The starting design was a 78-residue minibinder set against a PqqD family protein from the Bacteroidota/Chlorobiota group. It laid a strand alongside one of the target's strands and gathered three helices around a neighbouring stretch of loop and helix.

The target sequence was: MTPLRNYEHELNESKLIDVLVPKFKNEFLRDFLVPRSRSPYIKANLDEFGSETWLLMNGENKVELIADKLNEKFGDRIQPVLGRLTTFLTQLYKNGFISFKEIERK

The starting binder sequence was: SNNDDEVRVGFDGVSSDNPAAALLLALYGRLNRMVEEGKATRAERMAVITRILRVYAASADPAWAELGRRRLREIAAQ

A model of the two together, with the target as the first chain:
Amino acid sequence: MTPLRNYEHELNESKLIDVLVPKFKNEFLRDFLVPRSRSPYIKANLDEFGSETWLLMNGENKVELIADKLNEKFGDRIQPVLGRLTTFLTQLYKNGFISFKEIERK
Amino acid sequence: SNNDDEVRVGFDGVSSDNPAAALLLALYGRLNRMVEEGKATRAERMAVITRILRVYAASADPAWAELGRRRLREIAAQ
Repeated sequence: MTPLRNYEHELNESKLIDVLVPKFKNEFLRDFLVPRSRSPYIKANLDEFGSETWLLMNGENKVELIADKLNEKFGDRIQPVLGRLTTFLTQLYKNGFISFKEIERK
Repeated sequence: SNNDDEVRVGFDGVSSDNPAAALLLALYGRLNRMVEEGKATRAERMAVITRILRVYAASADPAWAELGRRRLREIAAQ
């Protein structure tokens, strides 16, 4: 499985990733549910492990390679890396943050 | 914006330091999927919209709270 980011991101003051999640894609919902004086985005603040993972999800790296790179960078701190990574990716997929190249919608 | 526009998403799970923002992130995602997929009934979409508005109405931020109360009154009136 090869994850791909669905949203833009920024680096914050701590050099970690903030994912820019649109509140609504639909203009009517945005107008109905977002005050004009407030942002159309939620910022999802990722931690150190999540930030590195996010950057590796460029549509070119299989999950196993991502796990290997995370293990290389963080060592004992991120163990058990494959289980933790799989849980994280499942949550991101469920909430629309990522797609997998091998899964196409019809 | 303040607390309701940011959520901490840890490698091992979403933080509970702002449970309203975490709930809103999930509800926005659900509503977006309902509209995109087109399979939800009007009642199902309105239920999610109403949950969002109730979270707004409970907000300490006056812009969210006022919008939430106003839209809930509009929905109740039809």

Binder residues Asp5, Val7 and Val9 made backbone hydrogen bonds with target Lys43 and Asn45, and just beyond them the binder's Phe11 lay among mostly nonpolar side chains. The binder's first helix met target Lys23, Phe24 and Ile42, its second gathered around target Leu33, and its third followed the target from Phe32 to Arg38. All structures and effects described here were computed, by predicting each complex and assessing its interface, and none was measured. Each mutant was compared with the parent sequence, meaning the best design up to that point.

The first mutant put phenylalanine in place of Leu25, a first-helix residue that rested on target Ile42. The swap was predicted to boost binding. The ring kept that contact and also reached target Asn95 and Phe97, probably covering surface that leucine was too small to span. Phe25 became part of the parent sequence.

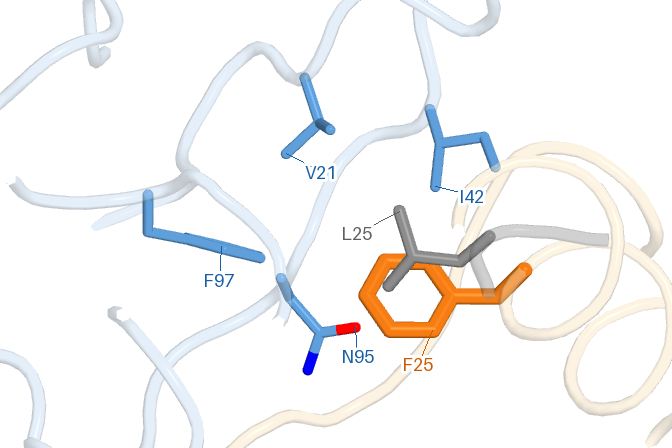
Phenylalanine (orange) in place of the binder's Leu25 (gray), with target Val21, Ile42, Asn95 and Phe97 in blue. These views use one predicted model apiece and draw its polar contacts as dashes; the text counts only contacts that most of the models share.

In the binder's second helix, methionine was tried in place of Ile49, which touched target Phe32 and Leu33. Predicted binding stayed about the same, and the swap was not kept. Methionine held on to target Phe32 but traded Leu33 for Leu29, apparently an even exchange of nonpolar contacts.

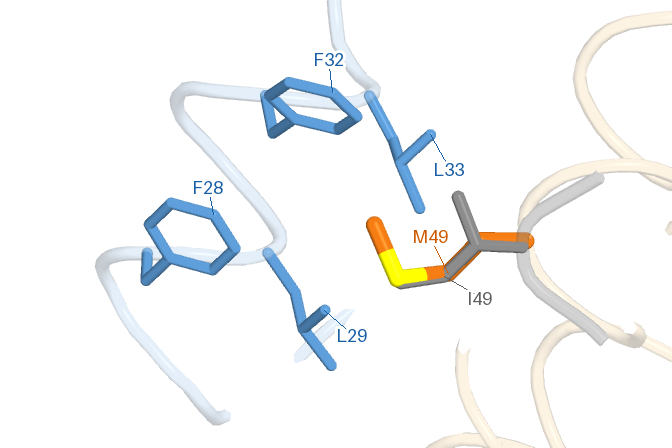
Methionine in place of Ile49, with target Phe28, Leu29, Phe32 and Leu33.

The next mutant combined isoleucine in place of Asp5 with phenylalanine in place of Val9. Besides their backbone bonds, Asp5 had a salt bridge to target Lys23, and Val9 lay against target Ala44 and Leu46. The pair made little difference to predicted binding, so the parent sequence stood. Ile5 touched target Ile42, the binder's Asp4 took over the salt bridge, and Phe9 reached target Phe88, Gln91, Leu92, Asn95 and Phe97. Position 9 also lost its backbone bond to target Asp47, so gains and losses may have cancelled.

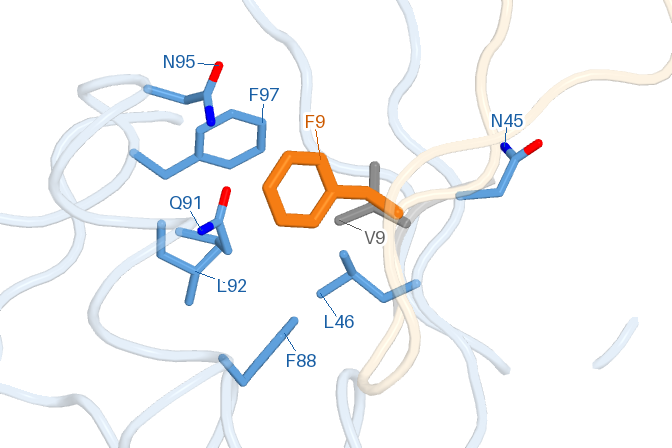
Phenylalanine in place of Val9, with target Leu46, Phe88, Gln91, Leu92, Asn95 and Phe97.

Isoleucine then went in place of Leu67, which sat in the binder's third helix against target Leu33, Val34 and Pro35. This was predicted to diminish binding, and leucine stayed. Isoleucine reached only the proline. The two side chains are the same size, so shape was the likely cause: isoleucine branches closer to the backbone and fills a different space.

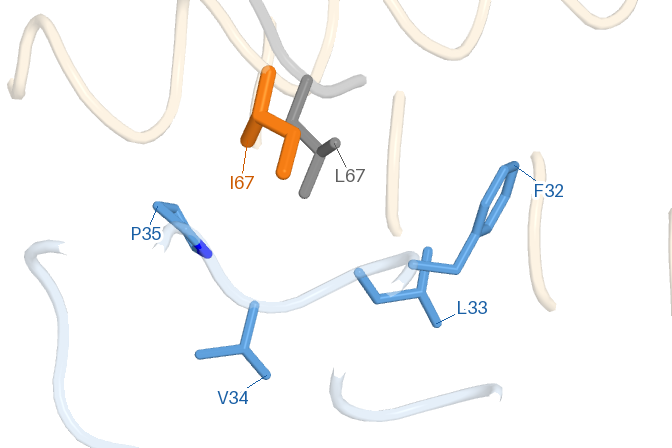
Isoleucine in place of Leu67, with target Phe32, Leu33, Val34 and Pro35.

Another mutant had phenylalanine in place of Ile49, the binder residue lying on target Phe32 and Leu33. It was predicted to diminish binding and was set aside. The ring kept both contacts and added target Leu29, so the contacts alone did not explain the result. Since flexible methionine had been tolerated, a rigid ring may have been harder to accommodate.

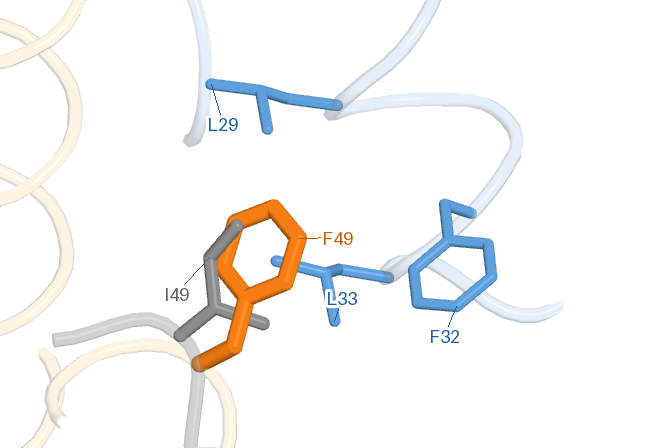
Phenylalanine in place of Ile49, with target Leu29, Phe32 and Leu33.

Asparagine in place of Asp5 altered the binder loop residue that paired with the charge of target Lys23. Predicted binding was essentially unchanged, and aspartate remained. Asparagine hydrogen-bonded to the same lysine and preserved the backbone bond to target Lys43, suggesting that the negative charge was dispensable here.

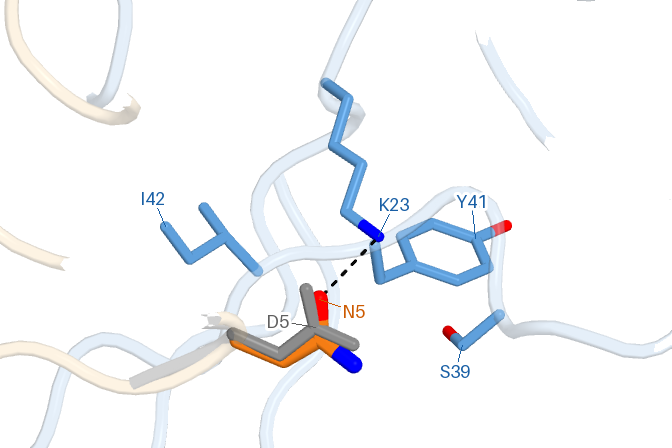
Asparagine in place of Asp5, with target Lys23, Ser39, Tyr41 and Ile42.

Next came methionine in place of Ile75, a third-helix residue with no consistent hold on the target. The swap left predicted binding about where it was and was not adopted. Methionine found no lasting partner either, probably because the position lay at the fringe of the interface.

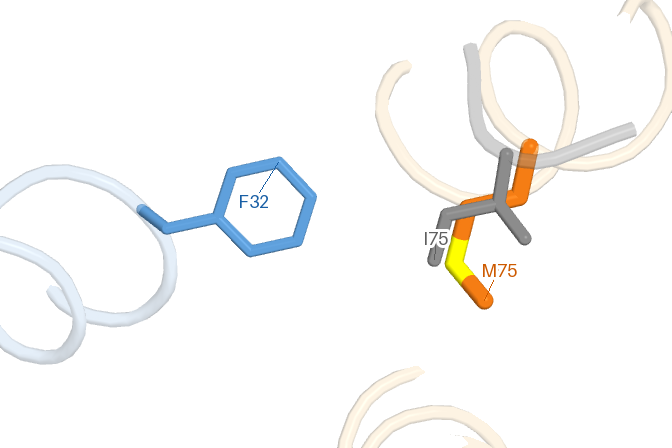
Methionine in place of Ile75, with target Phe32.

Earlier in the same helix, aspartate went in place of Ala63, which nestled against target Pro35 and Arg38. The prediction was for similar binding, so alanine was retained. Aspartate gave up those contacts for a hydrogen bond to target Ser37, which may have roughly repaid the loss. It formed no salt bridge with the nearby arginine.

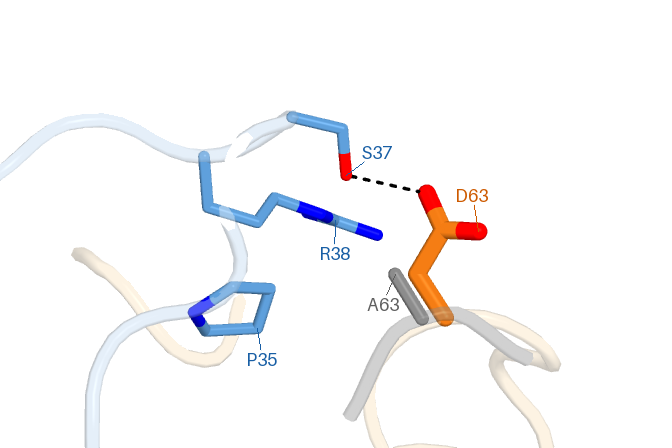
Aspartate in place of Ala63, with target Pro35, Ser37 and Arg38.

Glutamine in place of Ser1 changed the binder's amino terminus, which did not engage the target. Predicted binding held steady, and the parent sequence was unchanged. Glutamine also stayed clear of the target, presumably too distant to matter.

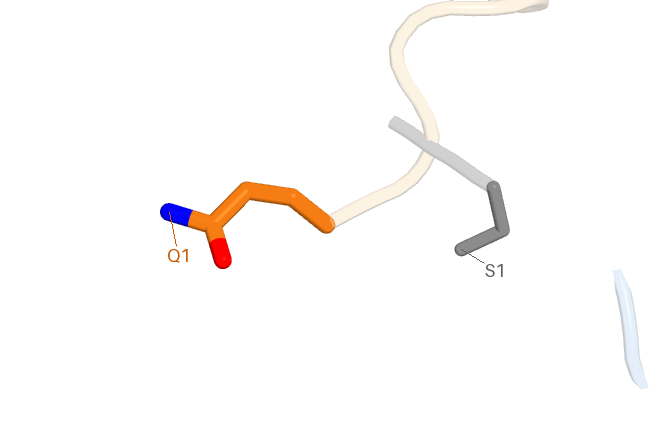
Glutamine in place of Ser1, with the old binder overlaid on the new pose and no target residue near enough to draw.

Just past the binder's pairing strand, arginine was put in place of Gly10, a loop residue that only grazed target Asp47 and Phe88. The swap was predicted to diminish binding and was dropped. Arginine did no more than brush the same residues, while the binder's Val9 lost its contact with target Ala44 and its backbone bond to Asp47. Glycine's small size and backbone freedom may have helped the adjoining strand settle against the target.

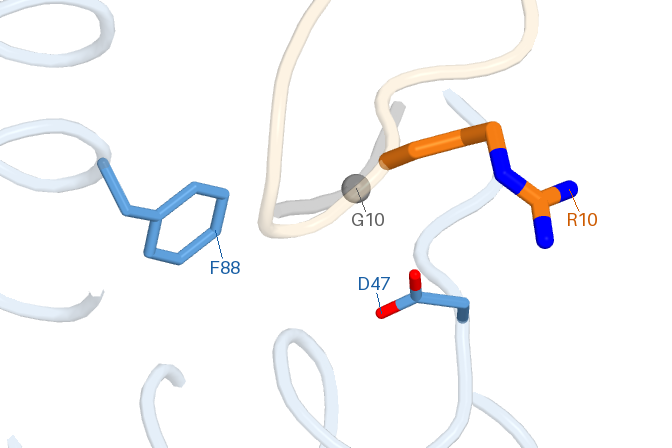
Arginine in place of Gly10, with target Asp47 and Phe88.

The following mutant carried isoleucine in place of Trp64, whose ring extended from the third helix onto target Pro35 and Arg38. It was predicted to diminish binding sharply and was not carried forward. Ile64 made no stable contact, and the binder shifted, with its Phe25 leaving target Asn95 and its Tyr28 leaving target Ile42. Flat aromatic rings stack well against proline and arginine, and a short, branched side chain probably could not anchor this target loop.

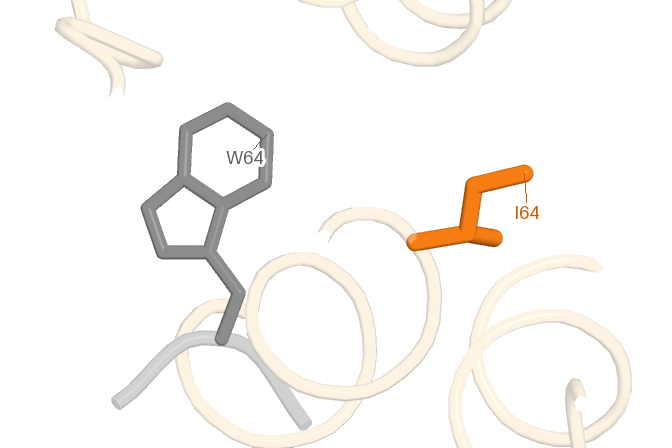
Isoleucine in place of Trp64, with the old binder overlaid on the new pose and no target residue near enough to draw.

Isoleucine was also tried in place of Asp4, a residue in the binder's opening loop with no regular target partner. This was predicted to boost binding, and Ile4 joined the parent sequence. The new side chain had no regular partner either. Elsewhere, binder Ile52 regained a contact with target Leu33 and binder Phe11 lost a hydrogen bond to target Asp47, but the contacts offered no clear explanation for the gain.

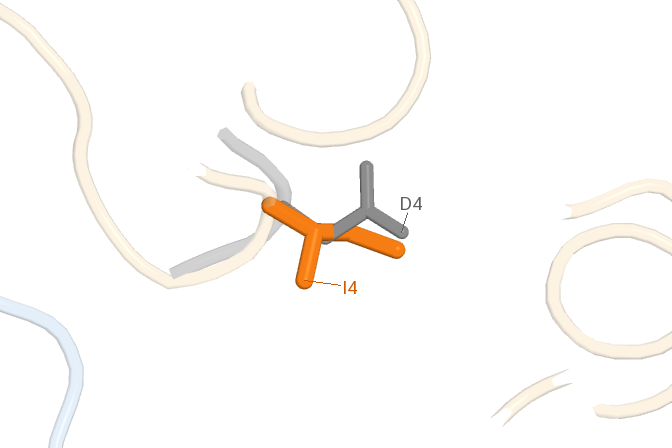
Isoleucine in place of Asp4, with no target residue close enough to show.

Two swaps then came together, glutamate in place of Phe11 and tyrosine in place of Trp64. The binder's Phe11 had lain among target Phe49, Ile78, Arg84, Leu85 and Phe88, and its Trp64 against target Pro35 and Arg38. The combination was predicted to boost binding, and both swaps were carried forward. Glu11 gave up most of the nonpolar contacts and formed a salt bridge with target Arg84, replacing the one from binder Asp12. Tyr64 kept the tryptophan's contacts and added a hydrogen bond to target Lys23, consistent with a preference for an aromatic ring there. Along the binder's strand, Val7 now reached target Ile42, and Val9 reached target Leu92 and Phe97. The new polar bonds or the strand's packing may have helped, but neither swap was tested alone.

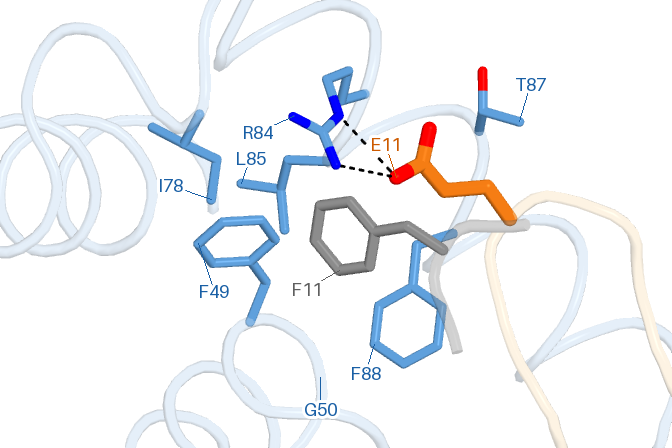
Glutamate in place of Phe11, with target Phe49, Ile78, Arg84, Leu85 and Phe88.

In the third helix, tyrosine went in place of Arg71, which lay against target Phe32 and hydrogen-bonded to the backbone of target Asp31 and Phe32. The mutant was predicted to diminish binding greatly, so arginine stayed. The binder adopted a different pose, with Tyr71 against target Phe24. Arginine can donate hydrogen bonds to neighbouring backbone carbonyls at once, and tyrosine probably could not reproduce that grip.

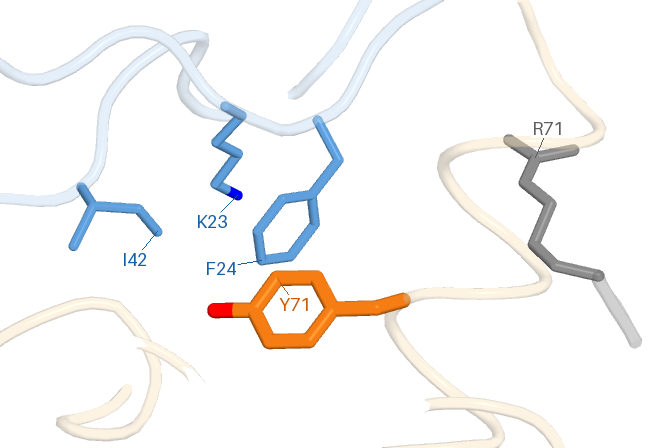
Tyrosine in place of Arg71, with the old binder overlaid on the new pose and target Lys23, Phe24 and Ile42 shown.

Another pair placed tyrosine in place of Gly10 and arginine in place of Leu31. The glycine had lightly brushed target Phe88 and Gln91, while the leucine, in the binder's first helix, rested on target Leu29. Together they were predicted to diminish binding severely, and neither was kept. The binder moved, Tyr10 met target Lys43 and Asn45 and bonded to the lysine's backbone, and Arg31 had no settled contact. The strand pairing seemed to have slipped out of register, though losing the glycine, losing the nonpolar leucine or both could have been responsible.

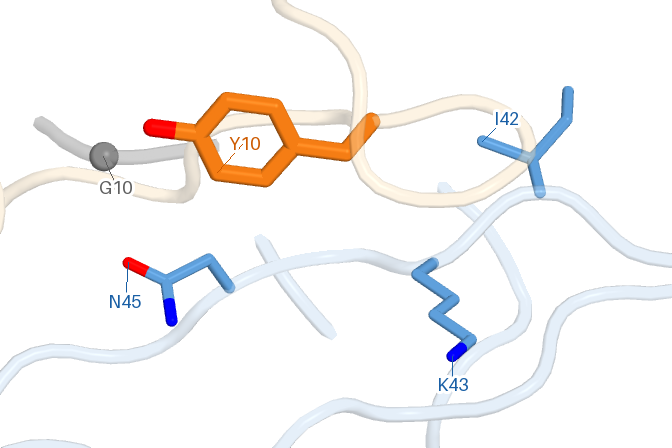
Tyrosine in place of Gly10, with the old binder overlaid on the new pose and target Ile42, Lys43 and Asn45 shown.

Alanine in place of Val9 was combined with valine in place of Asn32. The binder's Val9 had paired with target Asn45 and touched Leu46, Leu92 and Phe97. Its Asn32, in the first helix, had touched target Phe24 and hydrogen-bonded to the backbone of Lys23 and Lys25. This mutant was predicted to diminish binding by a wide margin and was discarded. In a shifted pose, Ala9 only skimmed target Ile42, Val32 kept just the contact with target Phe24, and binder Asp5 lost its bonds to target Lys23 and Lys43. Alanine offers little packing surface and valine's side chain cannot hydrogen-bond, so either swap may have contributed.

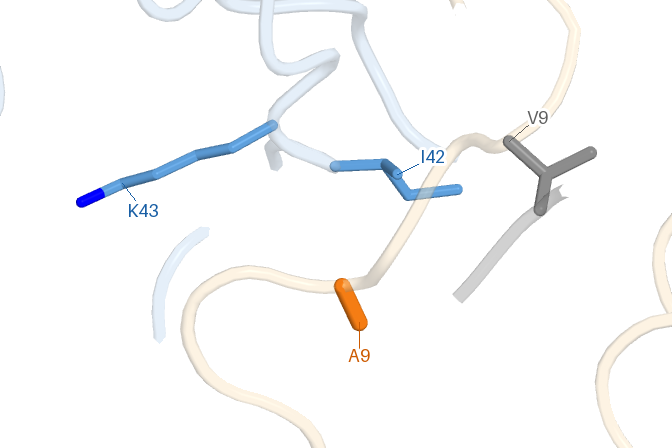
Alanine in place of Val9, with the old binder overlaid on the new pose and target Ile42 and Lys43 shown.

Tyrosine in place of Val7 came with leucine in place of Asn32. Binder Val7 had lain on target Ile42 and Ala44 within the strand pairing, and Asn32 had bonded to the target backbone on either side of Phe24. The pair was predicted to diminish binding, leaving the parent sequence in place. Tyr7 kept the valine's contacts and added target Phe97, but binder Val9 lost target Leu46 and Leu92. Leu32 touched target Phe24 without making hydrogen bonds. Crowding along the strand and the missing bonds were both plausible causes, and they could not be separated.

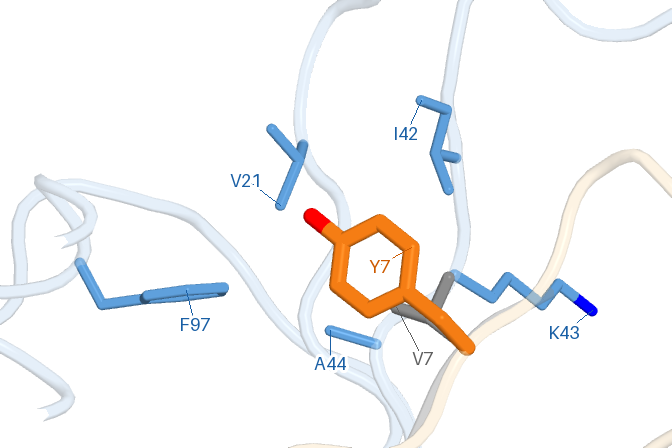
Tyrosine in place of Val7, with target Val21, Ile42, Lys43, Ala44 and Phe97.

The best design overall had isoleucine in place of Asp4, glutamate in place of Phe11, phenylalanine in place of Leu25 and tyrosine in place of Trp64. Together these swaps were predicted to boost binding greatly over the start, and the interface was modelled with confidence.

Its sequence was: SNNIDEVRVGEDGVSSDNPAAALLFALYGRLNRMVEEGKATRAERMAVITRILRVYAASADPAYAELGRRRLREIAAQ

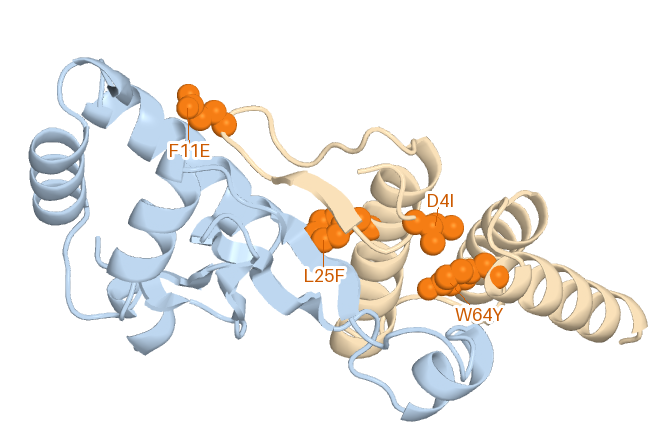
The whole final complex, with the target in pale blue, the binder in pale orange and the side chains that differ from the start as orange spheres.

Against this target, the predictions favored a binder strand paired with the backbone of target Lys43 and Asn45, with valines at binder positions 7 and 9 and glycine at 10. In the first helix they favored an aromatic ring at 25, spanning target Ile42, Asn95 and Phe97, and probably a hydrogen-bonding asparagine at 32, although that residue was only changed alongside others. The second helix supplied nonpolar side chains around target Leu33, with isoleucine or methionine suiting binder position 49. The third helix did best with an aromatic ring at 64 against target Pro35 and Arg38, leucine at 67, and arginine at 71 to hold the target backbone. Binder Glu11, facing target Arg84, was favored in company with Tyr64, and Ile4 was favored for reasons that remained unclear.

The predictions argued against large side chains at binder position 10, phenylalanine at 49, isoleucine at 64 or 67, and tyrosine at 71, while the swaps tried at 1, 5, 63 and 75 mattered little. Extra contacts alone did not ensure better predicted binding, and the favored designs all preserved the strand pairing and the hold on the target from Lys23 to Arg38.